# Tuning a minibinder against a DUF4326 domain-containing protein

The target was a DUF4326 domain-containing protein from Pseudonocardiaceae.

Target sequence: MIGWSQDELARLELLSAGEPVSVSMRAGVHPRLISWAKSNGLFVRIDRGTKWGNPFVLGRDGDRDTVIERYQHRLACEDSLLAALGELAGKALGCWCAPRRCHGDVLAGILHAGL

Starting binder: MKEEELKEFIKAFRLAKKLFRAAAERLIENSSSEEEREEIRKIYLLLMYKAAAIFLMIINEERRKRKENQ

All structures and binding effects here came from computation rather than measurement.

## The middle of binder helix 2

The first candidate, A53->L, gave a large predicted loss. Binder A53 sat against target A76 and I110. Leucine also reached target Q72 and L75, but binder K50 lost its hydrogen bond to the target A76 backbone, and binder Y49 lost touch with target G114. The extra bulk probably kept the helix from seating closely.

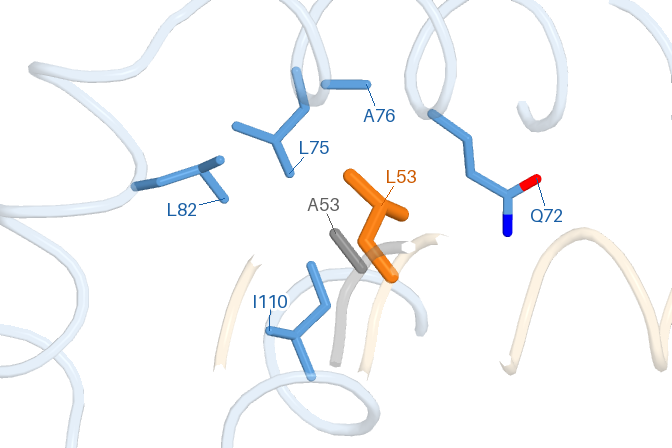
A53->L beside target Q72, L75, A76 and I110, with the old side chain gray, the new one orange and target residues blue. Here and below, any dashes link polar atoms that lie close in one sampled model; only those that persist from model to model count as bonds in the text.

M57->I, one turn along, produced a predicted gain and became the parent. Both side chains lay against target Q72 and H73, so the contacts did not explain the difference. The less flexible isoleucine may have fitted that surface more neatly.

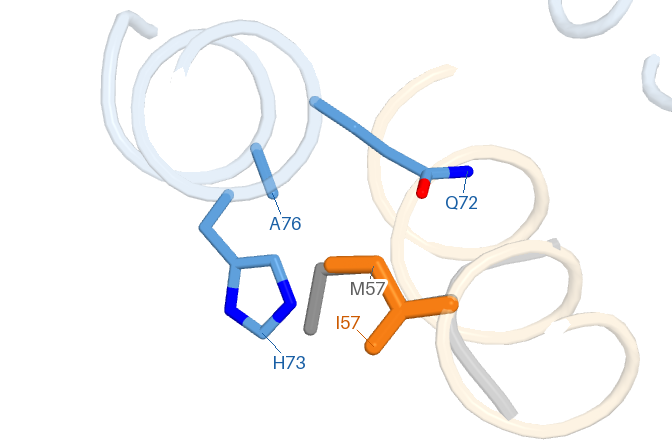
M57->I beside target Q72, H73 and A76.

With K50->N/I57->M/E61->V came a large predicted loss, and the binder could not be placed reliably. The mutations removed the lysine that formed a salt bridge with target D79 and undid the preceding gain. Any benefit from removing binder E61, which had started near the like-charged target E69, was evidently not enough.

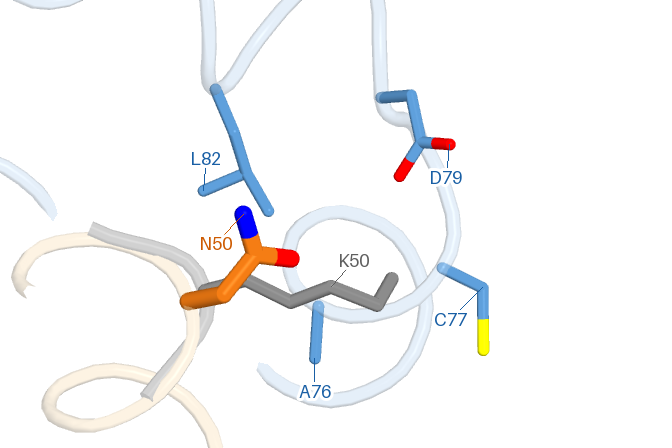
K50->N near target A76, C77, D79 and L82.

## Around the target's C-terminal end

R14->Y/Y49->L/N60->D brought a predicted gain, and all three mutations were carried forward. Binder L49 kept the tyrosine's contacts with target L85, I110, L111 and G114, while trading target L82 for L115. Binder D60 turned a glancing contact with target Q72 into a hydrogen bond. On helix 1, the new Y14 grazed target A113, while binder L56 lost contact with it. Either the nonpolar fit or the hydrogen bond could have helped, but no mutation was tested alone.

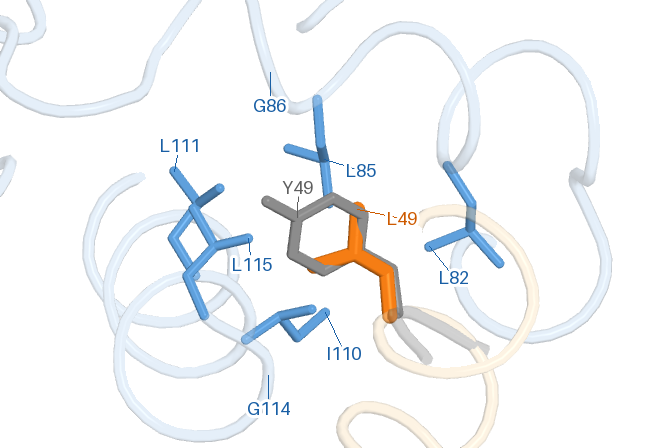
Y49->L among target L82, L85, I110, L111, G114 and L115.

A52->F led to a large predicted loss. The binder alanine had rested against target A113, and with phenylalanine no dependable binding arrangement emerged. There was probably no room for a ring where the two helices met.

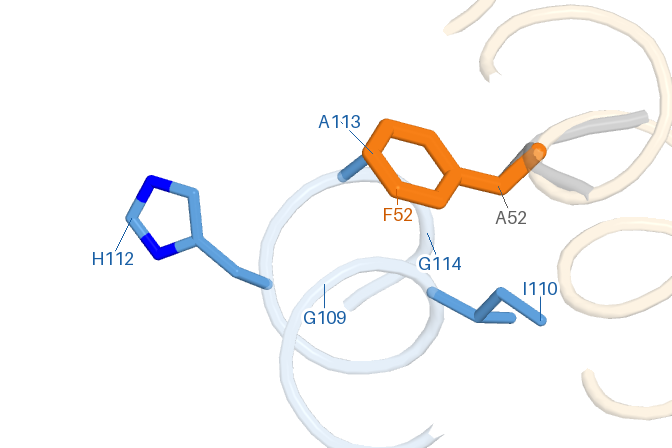
A52->F, overlaid on the parent's pose, near target G109, I110 and A113.

For F13->L/Y14->F/L46->Q, the predicted loss was large, and the binder's position became uncertain. In the parent, F13 leaned on target A113, Y14 just reached it, and L46 covered target D79, L82 and A83. Shrinking one hydrophobic side chain and making another polar may have weakened both binder helices' hold.

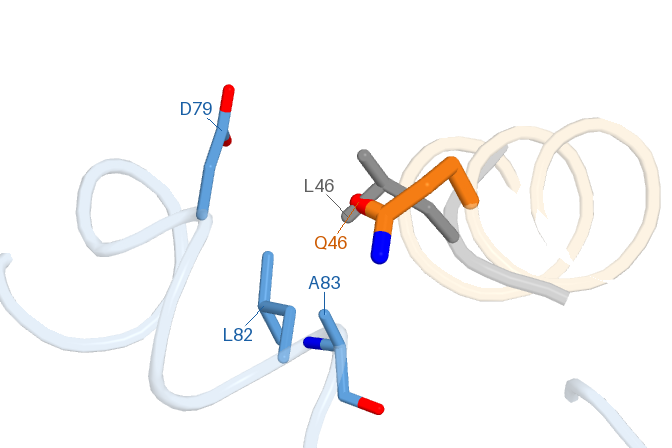
L46->Q, overlaid on the parent's pose, near target D79, L82 and A83.

## The nonpolar face of helix 2 and its neighbors

I57->Y resulted in a large predicted loss. Tyrosine still met target Q72 and H73, and added packing and a hydrogen bond with target E69. However, the binder shifted, and its L46 came away from target D79. As at position 53, new local contacts seemed to cost the fit elsewhere.

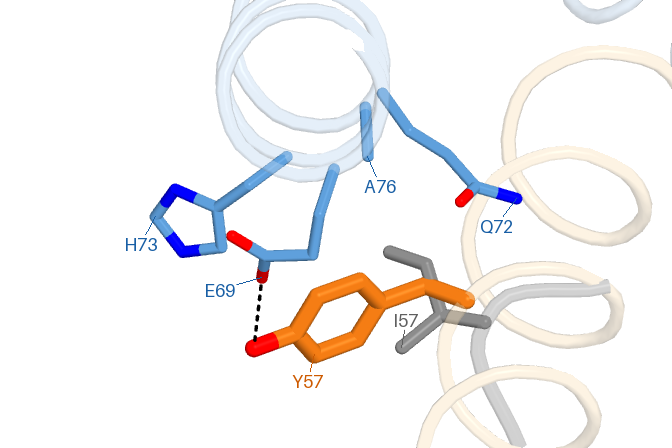
I57->Y beside target E69, Q72 and H73.

A52->L also showed a large predicted loss, with no reliable placement. Both an aromatic and an aliphatic replacement had now failed on their own, suggesting that size was the problem opposite target A113.

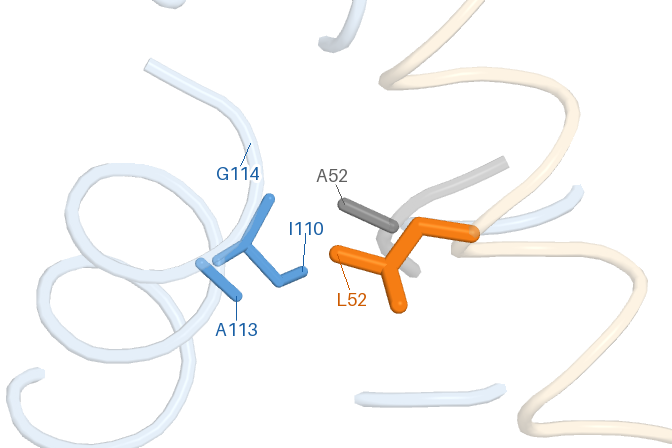
A52->L near target I110, A113 and G114.

L49->Q caused a large predicted loss. Glutamine kept target L85 and I110 and picked up L82, but gave up target L111, G114 and L115. A new contact between binder K17 and target L115 did not compensate. A polar amide was probably a poor match for this leucine-rich patch, where it would shed water with few hydrogen-bond partners in return.

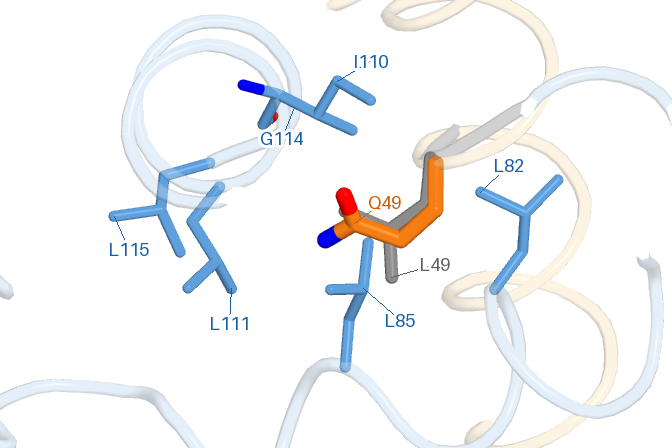
L49->Q among target L82, L85, I110, L111 and L115.

The candidate K17->E/L49->I/D60->E came out as a large predicted loss and had no well-defined docking. Binder K17 had donated a hydrogen bond to the target A113 backbone, which a glutamate side chain ordinarily cannot do. The other mutations changed the branching at the hydrophobic patch and lengthened the partner of target Q72, so the cause remained open.

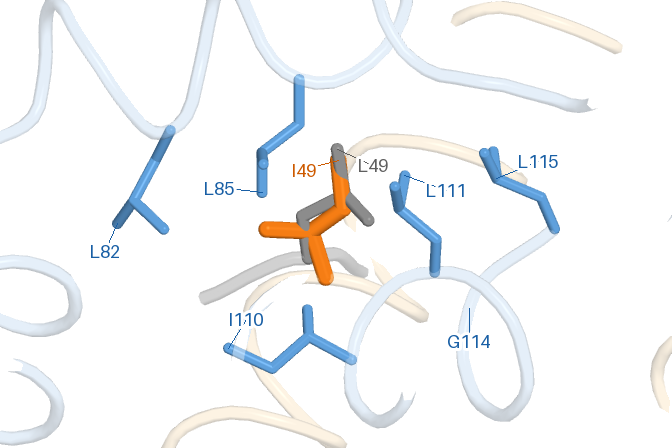
L49->I among target L82, L85, I110, L111 and L115.

K17->E/K50->R/A52->V was another large predicted loss, again without a trustworthy complex. It put a negative charge near the end of a target helix, where exposed carbonyls generally favor a positive one. It also enlarged binder position 52 and changed the partner of target D79. Their effects could not be separated.

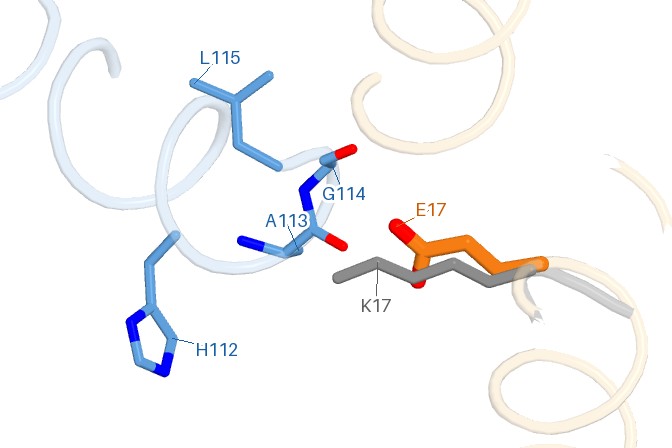
K17->E, overlaid on the parent's pose, near target H112, A113, G114 and L115.

## Helix 1 and the flanks of the site

F13->L alone gave a large predicted loss, leaving the binding arrangement unresolved. The ring had touched target A113, a modest contact for so large an effect, so it may also have braced the binder's helices against each other. This mutation could have sufficed to sink the earlier candidate that included it.

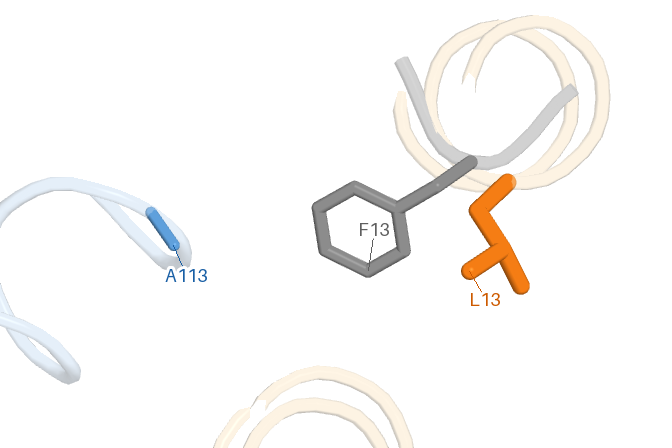
F13->L, overlaid on the parent's pose, beside target A113.

A large predicted loss followed I57->Q. Glutamine lay against target Q72 and H73 just as isoleucine had, so the contacts offered no explanation. Although those target residues are polar, the binder may have been using their carbon-rich portions as a packing surface.

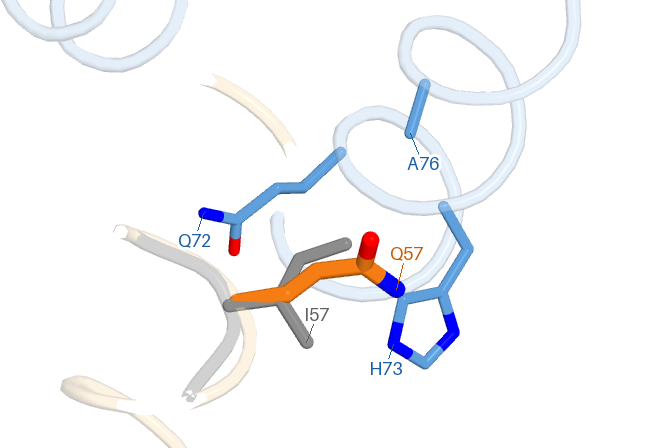
I57->Q beside target Q72, H73 and A76.

K17->N/L46->H/K50->H yielded a large predicted loss, and no clear docking survived. Asparagine had less reach toward the target A113 backbone, and histidine was a more polar cover for target L82 and A83. At binder position 50, a mostly uncharged histidine was unlikely to preserve the salt bridge with target D79. Any of these could have mattered.

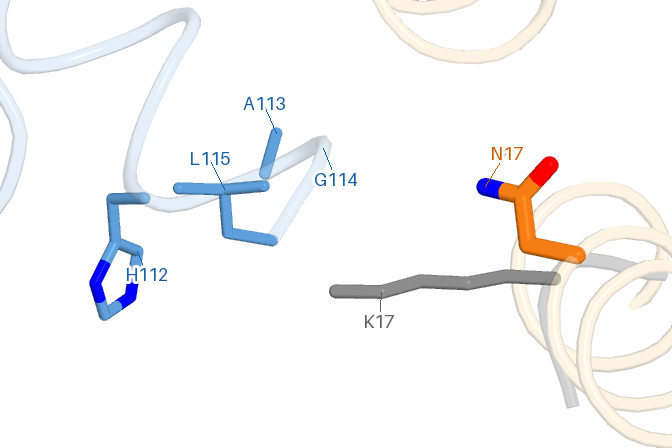
K17->N, overlaid on the parent's pose, near target H112, A113, G114 and L115.

L45->E/L46->K/L49->Q likewise ended in a large predicted loss with an uncertain placement. Binder L45 had only brushed target A83 and L115, but L46 and L49 had covered much of the hydrophobic surface. L49->Q had already been harmful alone, so the added charges could not be judged separately.

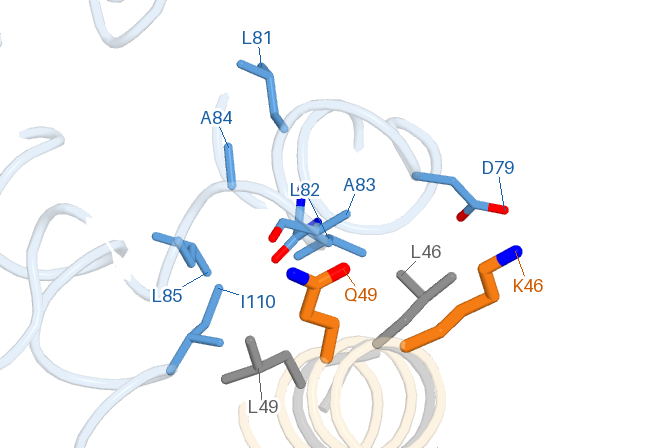
L49->Q and L46->K, overlaid on the parent's pose, near target D79, L82, A83, L85 and I110.

F13->Y/E36->D/D60->N left predicted binding about unchanged, and the parent was kept. Binder Y13 preserved the ring's contact with target A113 and added a hydrogen bond to its backbone, while binder L56 regained contact there. Binder N60 still hydrogen-bonded to target Q72, and position 36 made no lasting contact. Set beside F13->L, this suggested that the aromatic ring was what counted.

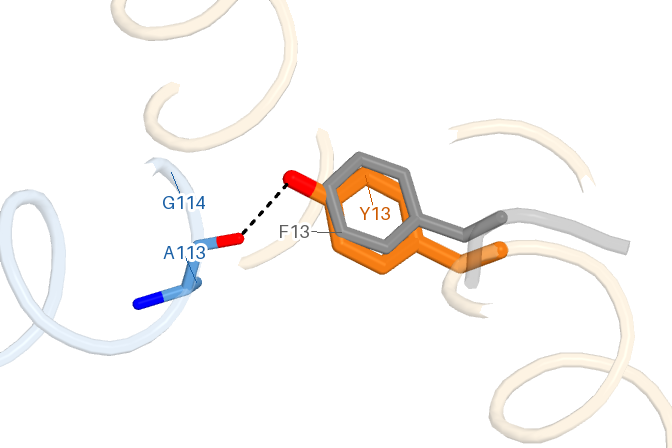
F13->Y beside target A113 and G114.

## Along the length of helix 2

Y14->W/A52->R/I57->V registered a large predicted loss, and the complex could not be modelled with confidence. Arginine opposite target A113 was the natural suspect, given the other enlargements of binder A52. Still, the bigger ring at position 14 and the smaller side chain facing target Q72 and H73 may have contributed.

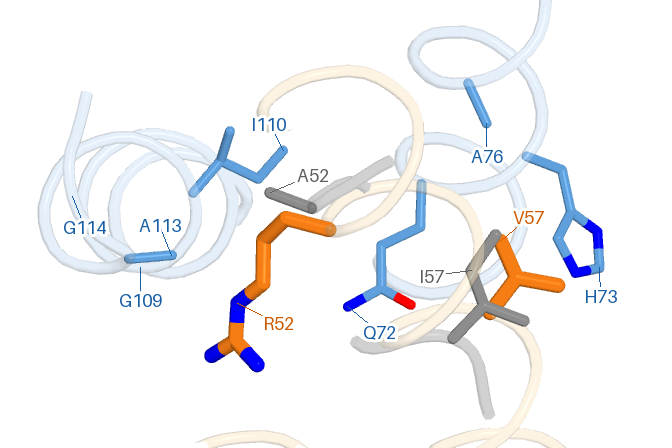
A52->R and I57->V near target Q72, H73, I110 and A113.

L46->F delivered a predicted gain and became the parent. Phenylalanine met the same target residues, D79, L82 and A83, and its broad nonpolar face may have covered them more fully. The gain came even though binder E61 moved close to the like-charged target E69.

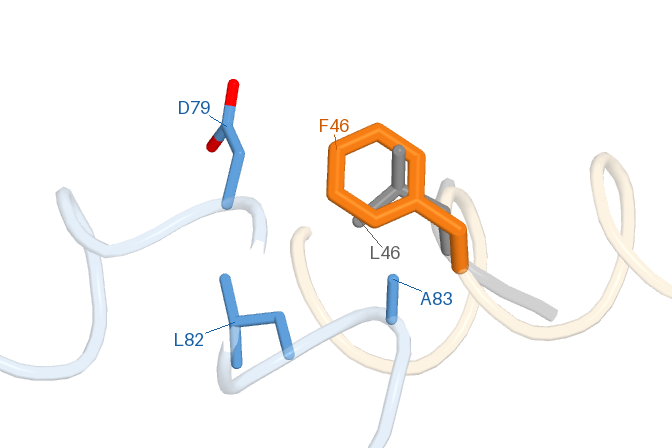
L46->F beside target D79, L82 and A83.

F13->Y/K50->R/D60->A was roughly neutral for predicted binding and was not adopted. Binder R50 reproduced lysine's salt bridge with target D79, hydrogen bond to the target A76 backbone and contact with target L82. Binder Y13 bonded to the target A113 backbone, whereas binder A60 could only graze target Q72. Elsewhere, binder L56 regained target A113, and binder E61 no longer sat near target E69. The lost hydrogen bond at position 60 was apparently either dispensable or offset.

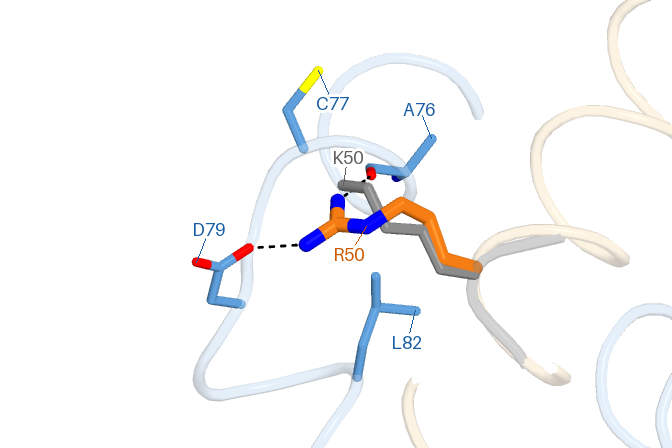
K50->R near target A76, C77, D79 and L82.

## The interface as a whole

The best design was the L46->F candidate, which carried R14->Y/L46->F/Y49->L/M57->I/N60->D and amounted to a large predicted gain over the start.

Final binder: MKEEELKEFIKAFYLAKKLFRAAAERLIENSSSEEEREEIRKIYLFLMLKAAAIFLIIIDEERRKRKENQ

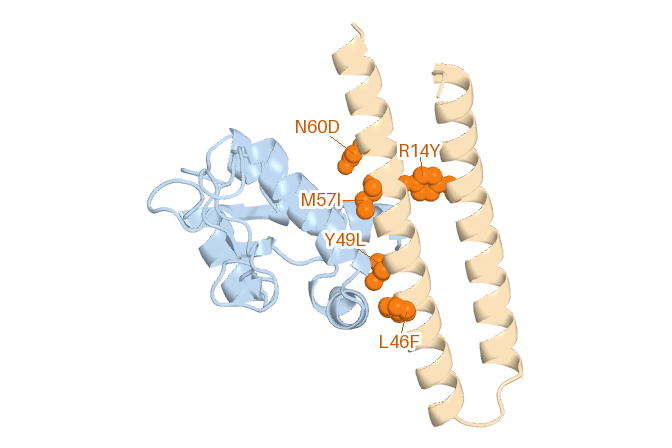
The final complex, with the target pale blue, the binder pale orange and the side chains that differ from the start as orange spheres.

The predictions favored a nonpolar helix face with bulk in particular places: F46 over target L82 and A83, L49 in the patch around target L85, I110 and L111, and I57 against target Q72 and H73. Between them, they favored alanine at binder positions 52 and 53, probably to let the helices approach closely. Binder L56, never mutated, added packing against target G109 and I110.

Around that core, the favored designs kept an aromatic ring at binder position 13 and a long, positive side chain at 50 for target D79. They also kept binder K17 bonded to the target A113 backbone, although it was never changed alone. Position 60 appeared more forgiving. The predictions argued against enlarging 52 or 53, putting glutamine at 49 or 57, placing tyrosine at 57, or trading the ring at 13 for leucine.